# A nanobody against hydroxymyristoyl-ACP dehydratase

The surface covered by this nanobody on its target, hydroxymyristoyl-ACP dehydratase from Gammaproteobacteria, consisted of a helix, a neighboring loop and a stretch near the C-terminus. It combined aliphatic side chains and prolines with acidic groups and exposed backbone.

Target sequence: MQTLIQSTIRHIGAGHPSLPGHFPGHPVVPGVVILDQVAAVAHAHGLGPVEALPQVKFLAPLGPETAFRVEIDPPGHGGRQAFRVLAADGEAPVTFCAGQLITTHDTADA

Starting nanobody sequence: DVQLQESGGGLVQAGGSLRLSCAASGSISRFFILGWWRQAPGKEREFVARILGTGSIYLADSVKGRFTISIDSAENTLALQMNRLKPEDTAVYYCFAGFTERYWGQGTQVTVSS

Predicted complex (target, then binder):
Amino acid sequence: MQTLIQSTIRHIGAGHPSLPGHFPGHPVVPGVVILDQVAAVAHAHGLGPVEALPQVKFLAPLGPETAFRVEIDPPGHGGRQAFRVLAADGEAPVTFCAGQLITTHDTADA
Amino acid sequence: DVQLQESGGGLVQAGGSLRLSCAASGSISRFFILGWWRQAPGKEREFVARILGTGSIYLADSVKGRFTISIDSAENTLALQMNRLKPEDTAVYYCFAGFTERYWGQGTQVTVSS
């Protein structure tokens, strides 16, 4: 029985190489860097390699040094797993990114 | 839409090397996932290697230390360097590009003889 995957607290450092050029005076973590975090969490928790992200929405900008967690649900219909990237502190919840992923272990039956 | 075309397959003796290339009809930088899967006769398609838009690389255990995946931005191609080939590496190798959808190439045959 697979349960909810919840990452440890993560952040993107202010010196991260993706930040120059994104955006002068208002640094924002690029979306592909956020998705790399999701893929890394999936791998760290024993999921197969991510093959697709059928749904991805970037809902709020993620700044450098902002603490977040990645959550990945158990597989649902078609083997898709919902995921979200959430503010990690105890303030009102902010969702930075949400969507669905498919890993190599998922079947093609939908 | 997206067209993927593999090249570089062929017949090679065990212990040899091959380099596969995959050309895309548009910029490969627009895909979050680029990779290679393979299928031997009578078997299911299996993962070989992939590289993410950030440069993160994942390899199947069976090919670690022998295969290298890379992107050539100047040539707009995805490459798979295959060293120390074994007969069990014999398969059709498929280029793969993914983000919201998955796209497959037509495949290139790799045959490793003893």

All structures and outcomes described here were predicted by computation, and none was measured in an experiment. Residues are numbered sequentially along each chain, without an antibody numbering scheme. Each variant was made from, and compared with, the best design so far, called the parent sequence, and replacements were carried forward only where stated.

1. Ile33 to Trp, in the binder's CDR1, was strongly disfavored by the calculation. The isoleucine had rested against Val50, Glu51 and Ala52 of the target loop, whereas the variant could not be placed reliably on the target. The indole was probably too large for this site.

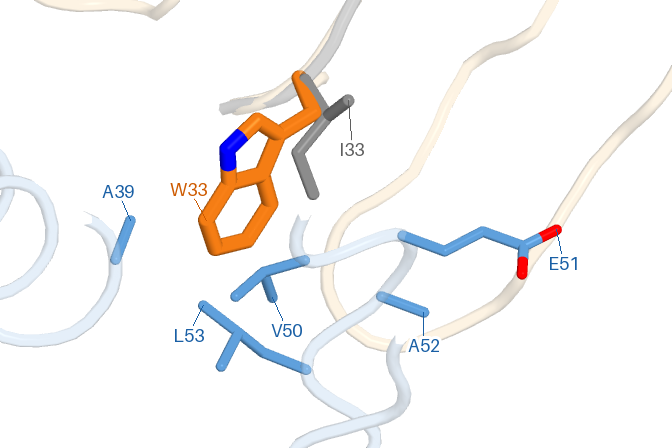
Ile33 to Trp, with the old side chain in gray, the new one in orange, and target Ala39, Val50, Glu51, Ala52 and Leu53 in blue. The close-ups each come from a single predicted structure, whose polar contacts are dashed; a bond that most other predictions lack is treated as absent in the text.

2. Arg50 to Ile and Thr54 to Arg, made together in CDR2, scored far below the parent sequence. Arg50 had lain against target Pro49 and hydrogen-bonded to the backbone of Val50, while Thr54 had touched target Val32 and Val33 and hydrogen-bonded to Asp36. No dependable binding mode emerged for the variant, and either replacement could have been responsible.

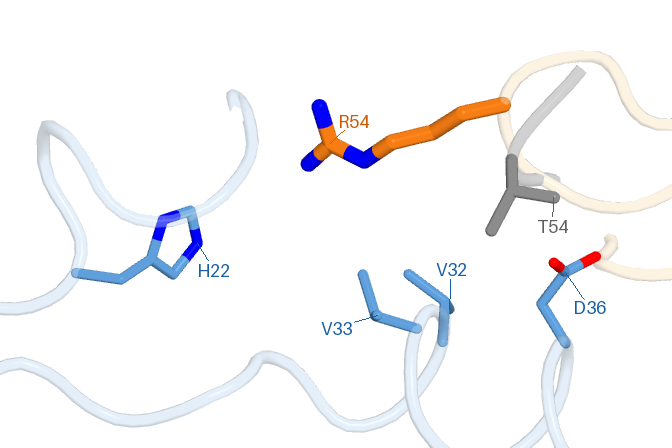
Thr54 to Arg, with the variant laid onto the parent's pose, beside target His22, Val32, Val33 and Asp36.

3. Gly53 to Ala, in CDR2, gave a better predicted binder. Neither residue kept a consistent contact with the target, so the contacts did not explain the gain. Alanine restricts the backbone more than glycine and may have steadied the loop. Ala53 was carried forward.

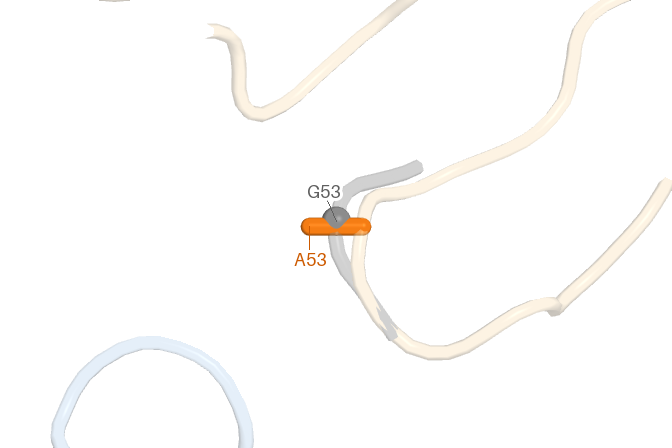
Gly53 to Ala, with no target residue near enough to be drawn.

4. With Ile28 to Leu in CDR1 and Thr100 to Gln in CDR3, predicted binding was stronger. Position 28 made no lasting target contact before or after. Thr100 had only grazed target Ala52, Leu53 and Pro54, whereas the longer glutamine settled against Pro54, and binder Ala53 now reached target Val32. This variant could not apportion credit between the replacements, and both entered the parent sequence.

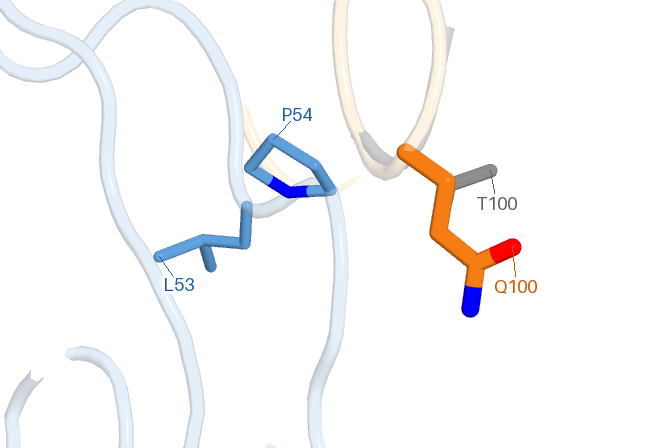
Thr100 to Gln beside target Leu53 and Pro54.

5. The variant carrying Phe32 to Trp, in CDR1, was predicted to bind much more weakly. The phenyl ring had bridged the target's helix and loop, touching Val32, Leu35, Asp36 and Leu53. Tryptophan kept Leu35 and Leu53, left Val32 for Ala39 and Val50, and hydrogen-bonded to Asp36, while binder Ser56 lost its own bond to that aspartate. The larger ring seems to have disturbed the fit around the helix.

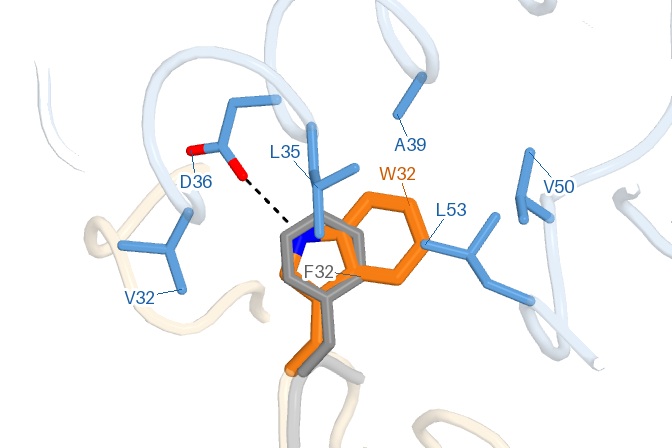
Phe32 to Trp among target Val32, Leu35, Asp36, Ala39, Val50 and Leu53.

6. Thr54 to Trp, in CDR2, produced a far poorer predicted binder. Threonine had fitted against target Val32, Val33 and Asp36 and hydrogen-bonded to the aspartate. Of these, tryptophan retained only Val33 and reached instead to target His16, Pro17 and Ser18. Binder Trp37 also lost a hydrogen bond to target Thr104. The new contacts apparently could not substitute for a small hydroxyl-bearing residue beside the carboxylate.

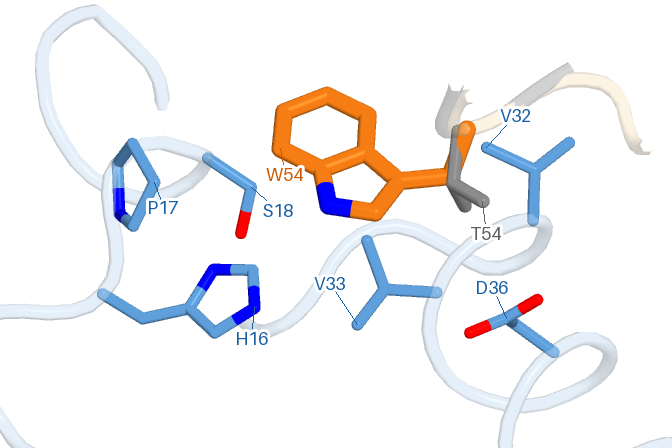
Thr54 to Trp with target His16, Pro17, Ser18, Val32, Val33 and Asp36.

7. Tyr58 to Gly in CDR2, combined with Gln100 to Glu in CDR3, scored about level with the parent sequence. The tyrosine's contact with target His43 disappeared, and the glutamate only skimmed the target loop from Ala52 to Gln55. Binder Trp37 also lost its packing against target Glu51, and binder Ser56 its hydrogen bond to Asp36. Either these losses cost little or opposing effects canceled. Neither replacement was kept.

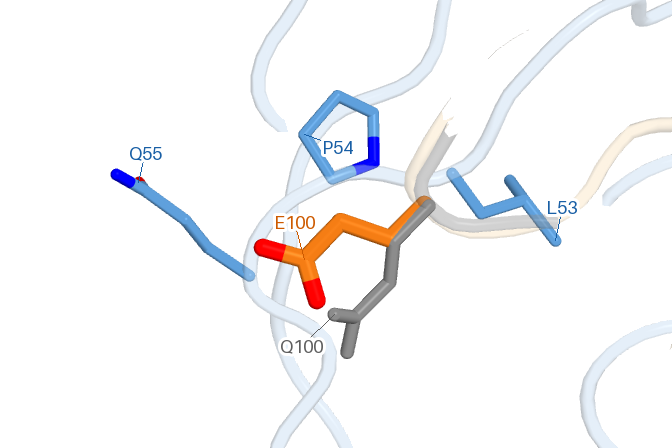
Gln100 to Glu beside target Leu53, Pro54 and Gln55.

8. Phe99 to Ile, in CDR3, made predicted binding much weaker. Phe99 had lain against target Leu35 and Leu53, the same leucines touched by binder Phe32, and had formed a backbone-to-backbone hydrogen bond with Leu53. The variant had no trustworthy placement. Since isoleucine is also hydrophobic, the ring's size and flat shape probably mattered.

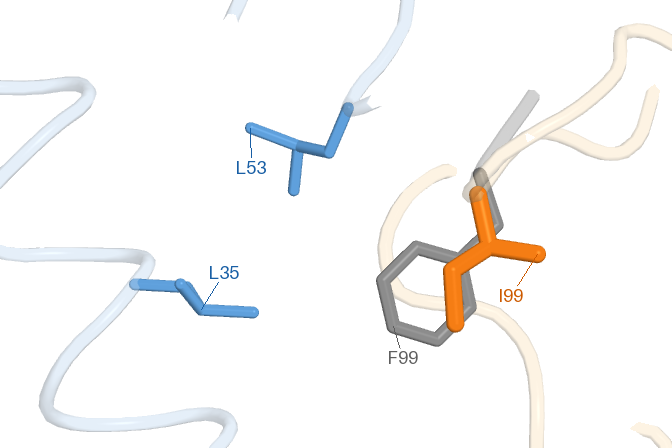
Phe99 to Ile beside target Leu35 and Leu53.

9. Ile33 to Leu, in CDR1, scored far below the parent sequence. Both isomers touched target Val50 and Glu51, although binder Ala53 lost its contact with target Val32. So small a change in contacts hardly explained the size of the penalty. Together with the tryptophan result, it suggested a site sensitive to the exact shape of the side chain.

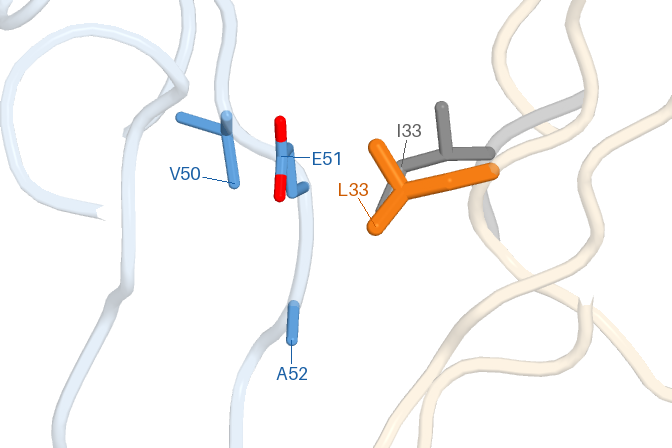
Ile33 to Leu beside target Val50, Glu51 and Ala52.

10. Ala53 to Gly, which restored the starting residue in CDR2, was disfavored by the calculation. The alanine had rested on target Val32, which glycine scarcely reached. This agreed with variant 3 and suggested that the methyl group helped through a small hydrophobic contact, a less flexible loop, or both.

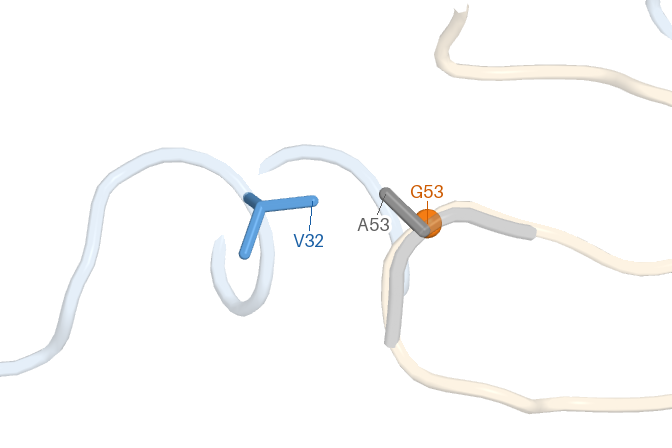
Ala53 to Gly beside target Val32.

11. With Ser56 to Thr, in CDR2, the nanobody was predicted to bind more tightly. Both residues hydrogen-bonded to target Asp36, and no new contact accounted for the improvement. The branched threonine may have held its hydroxyl more steadily toward the carboxylate. Thr56 joined the parent sequence.

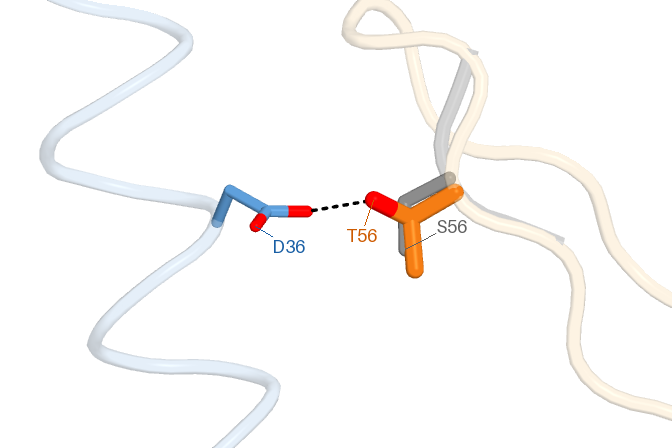
Ser56 to Thr beside target Asp36.

12. Gln100 to Asn, in CDR3, gave a poorer predicted binder. In the current parent, glutamine lay only lightly along the target loop from Ala52 to Val56, while the shorter asparagine made a hydrogen bond to the backbone of target Gln55. An exposed hydrogen bond competes with water, and this one may not have made up for the loss of reach.

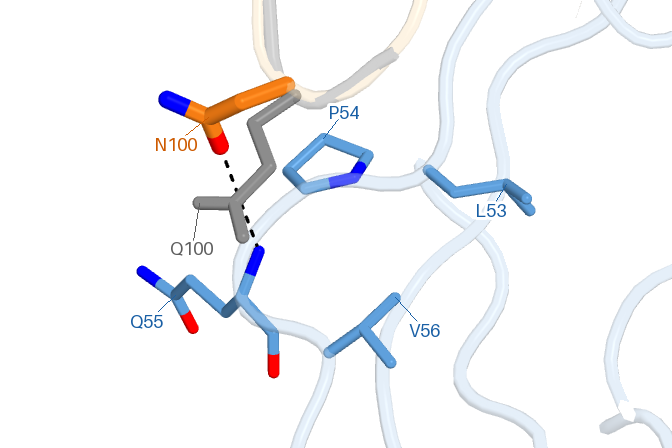
Gln100 to Asn beside target Leu53, Pro54, Gln55 and Val56.

13. Phe96 to Asn, in CDR3, was heavily disfavored by the calculation. The ring had pressed against target Glu51, which asparagine hardly met. Binder Ile33 gained a contact with target Ala52, but binder Trp37, Ala53 and Arg102 lost their interactions with target Thr104, Val32 and Ile102, respectively. Such scattered losses suggested that the ring helped to seat the wider interface.

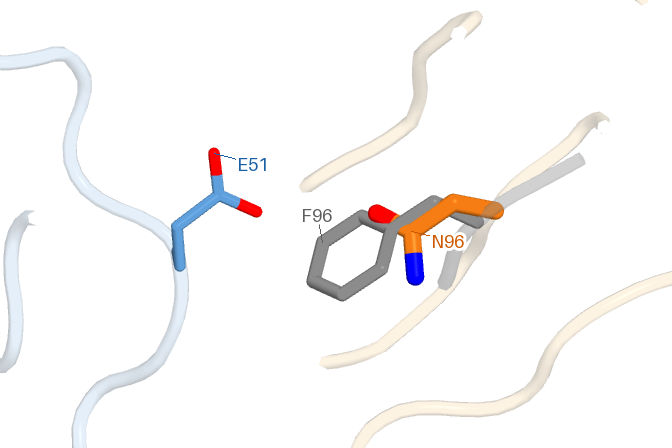
Phe96 to Asn beside target Glu51.

14. After Phe32 to Leu, in CDR1, predicted binding was far weaker. Leucine still touched target Val32, Leu35 and Leu53 but no longer Asp36, and a new contact between binder Glu44 and target Thr107 did not compensate. With both a larger and a smaller hydrophobic residue disfavored, the space between helix and loop appeared matched to a phenyl ring.

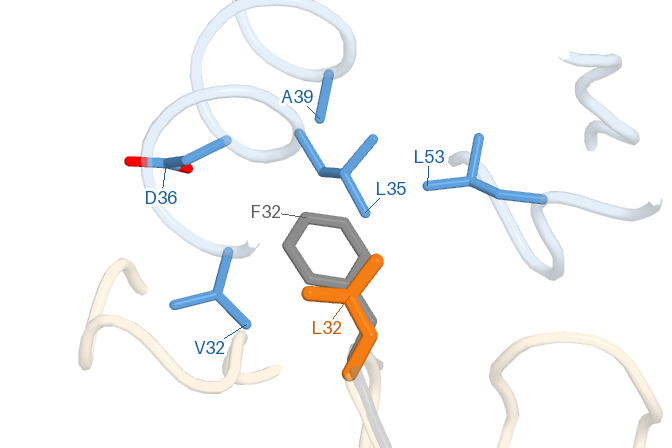
Phe32 to Leu among target Val32, Leu35, Asp36, Ala39 and Leu53.

15. Gln100 to Asp, in CDR3, yielded a much poorer predicted binder. Aspartate kept faint contacts with target Ala52, Leu53 and Pro54 and lost equally faint ones with Gln55 and Val56, which explained little. A negative charge on a short side chain may have been costly near this acidic surface. Charge alone was a doubtful explanation, since glutamate had been tolerated in variant 7, albeit alongside another replacement.

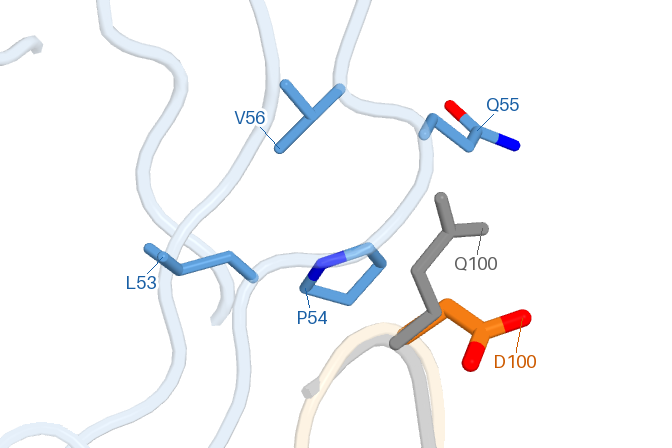
Gln100 to Asp beside target Leu53, Pro54, Gln55 and Val56.

16. Arg102 to Lys, in CDR3, scored below the parent sequence. Lysine preserved the salt bridge with target Glu51 and the contact with Ala52, but touched target Thr107 in place of Ile102. Elsewhere, binder Arg50 gained a hydrogen bond to the backbone of target Val50. Positive charge thus seemed to supply only part of arginine's contribution, with the rest perhaps coming from its broad guanidinium group.

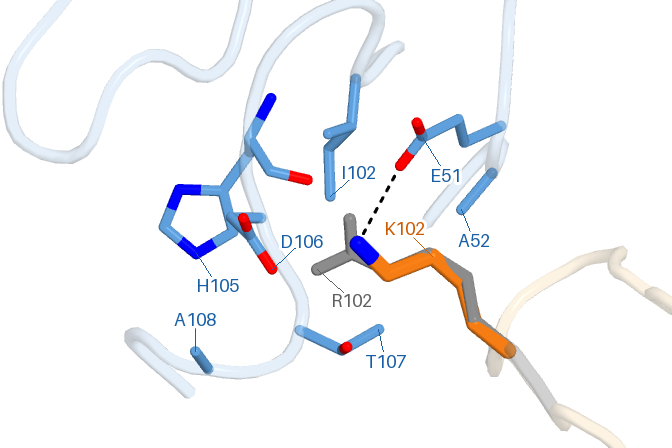
Arg102 to Lys with target Glu51, Ala52, Ile102 and His105 through Ala108.

17. Gln100 to Thr, a return to the starting residue in CDR3, led to weaker predicted binding. Threonine sat more firmly on target Pro54 than glutamine had, and binder Arg50 again gained its bond to the target backbone at Val50, so the contacts did not account for the decline. By isolating position 100, this variant suggested that glutamine had contributed to the gain in variant 4.

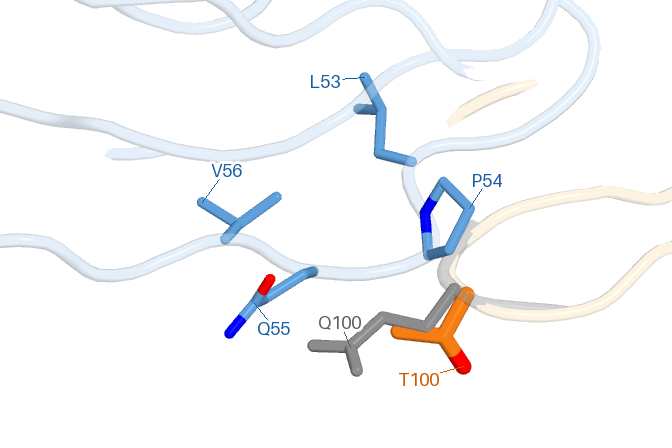
Gln100 to Thr beside target Leu53, Pro54, Gln55 and Val56.

18. The variant with Arg102 to Tyr, in CDR3, was predicted to bind far more weakly. Arginine had paired with target Glu51 and lain against target Ala52 and Ile102, whereas the tyrosine variant gave no reliable complex. The milder penalty for lysine pointed to loss of the salt bridge as a likely cause, although the ring's bulk may also have mattered.

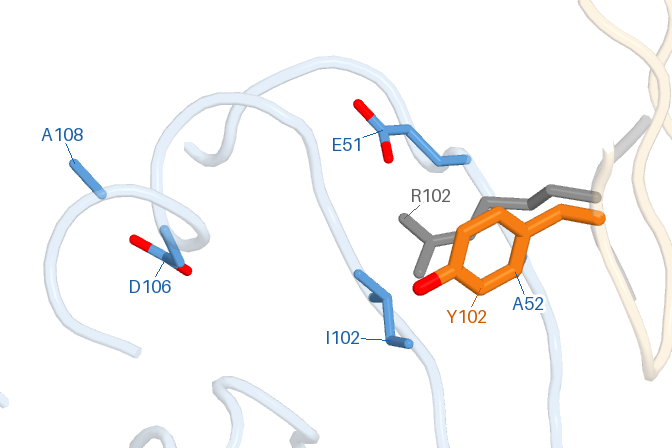
Arg102 to Tyr with target Glu51, Ala52, Ile102, Asp106 and Ala108.

The best design overall was variant 11, which carried Ile28 to Leu, Gly53 to Ala, Ser56 to Thr and Thr100 to Gln. It scored far above the starting nanobody, and its interface was predicted with confidence.

Final nanobody sequence: DVQLQESGGGLVQAGGSLRLSCAASGSLSRFFILGWWRQAPGKEREFVARILATGTIYLADSVKGRFTISIDSAENTLALQMNRLKPEDTAVYYCFAGFQERYWGQGTQVTVSS

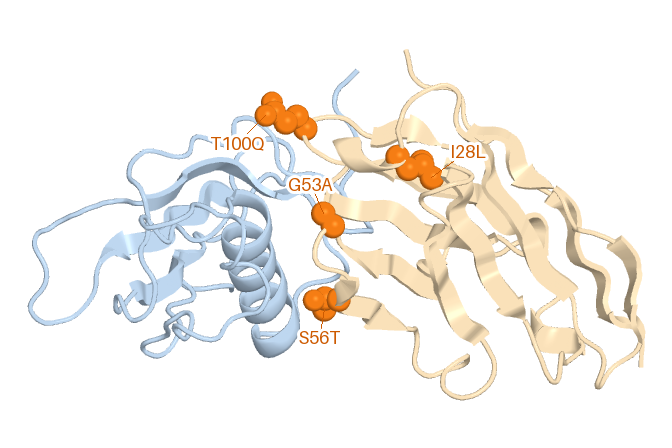
The whole final complex, with the target in pale blue, the binder in pale orange, and the side chains that differ from the start as orange spheres.

For this target, the predictions favored a binder with a closely fitted hydrophobic center: Phe32 and Phe99 against target Leu35 and Leu53, Ile33 against target Val50 and Glu51, and Phe96 against the same glutamate. They also favored partners for the acidic groups. Target Asp36 was best served by small hydroxyl-bearing side chains, binder Thr54 and Thr56, and target Glu51 by a positive charge at binder position 102, with arginine ahead of lysine. Framework Trp37 and Arg45 also engaged Glu51 in the final model, and binder Phe47 and Arg50 covered target Pro49, but none of these was varied alone.

At the binder's margins, the calculation preferred alanine to glycine at position 53, and glutamine to the shorter threonine, asparagine and especially aspartate at position 100. The separate effects of Leu28 and Tyr58 remained unresolved. The predictions argued against tryptophan at binder positions 32, 33 and 54, against giving up the rings at 32, 96 and 99, against tyrosine at 102, and even against exchanging Ile33 for its isomer leucine.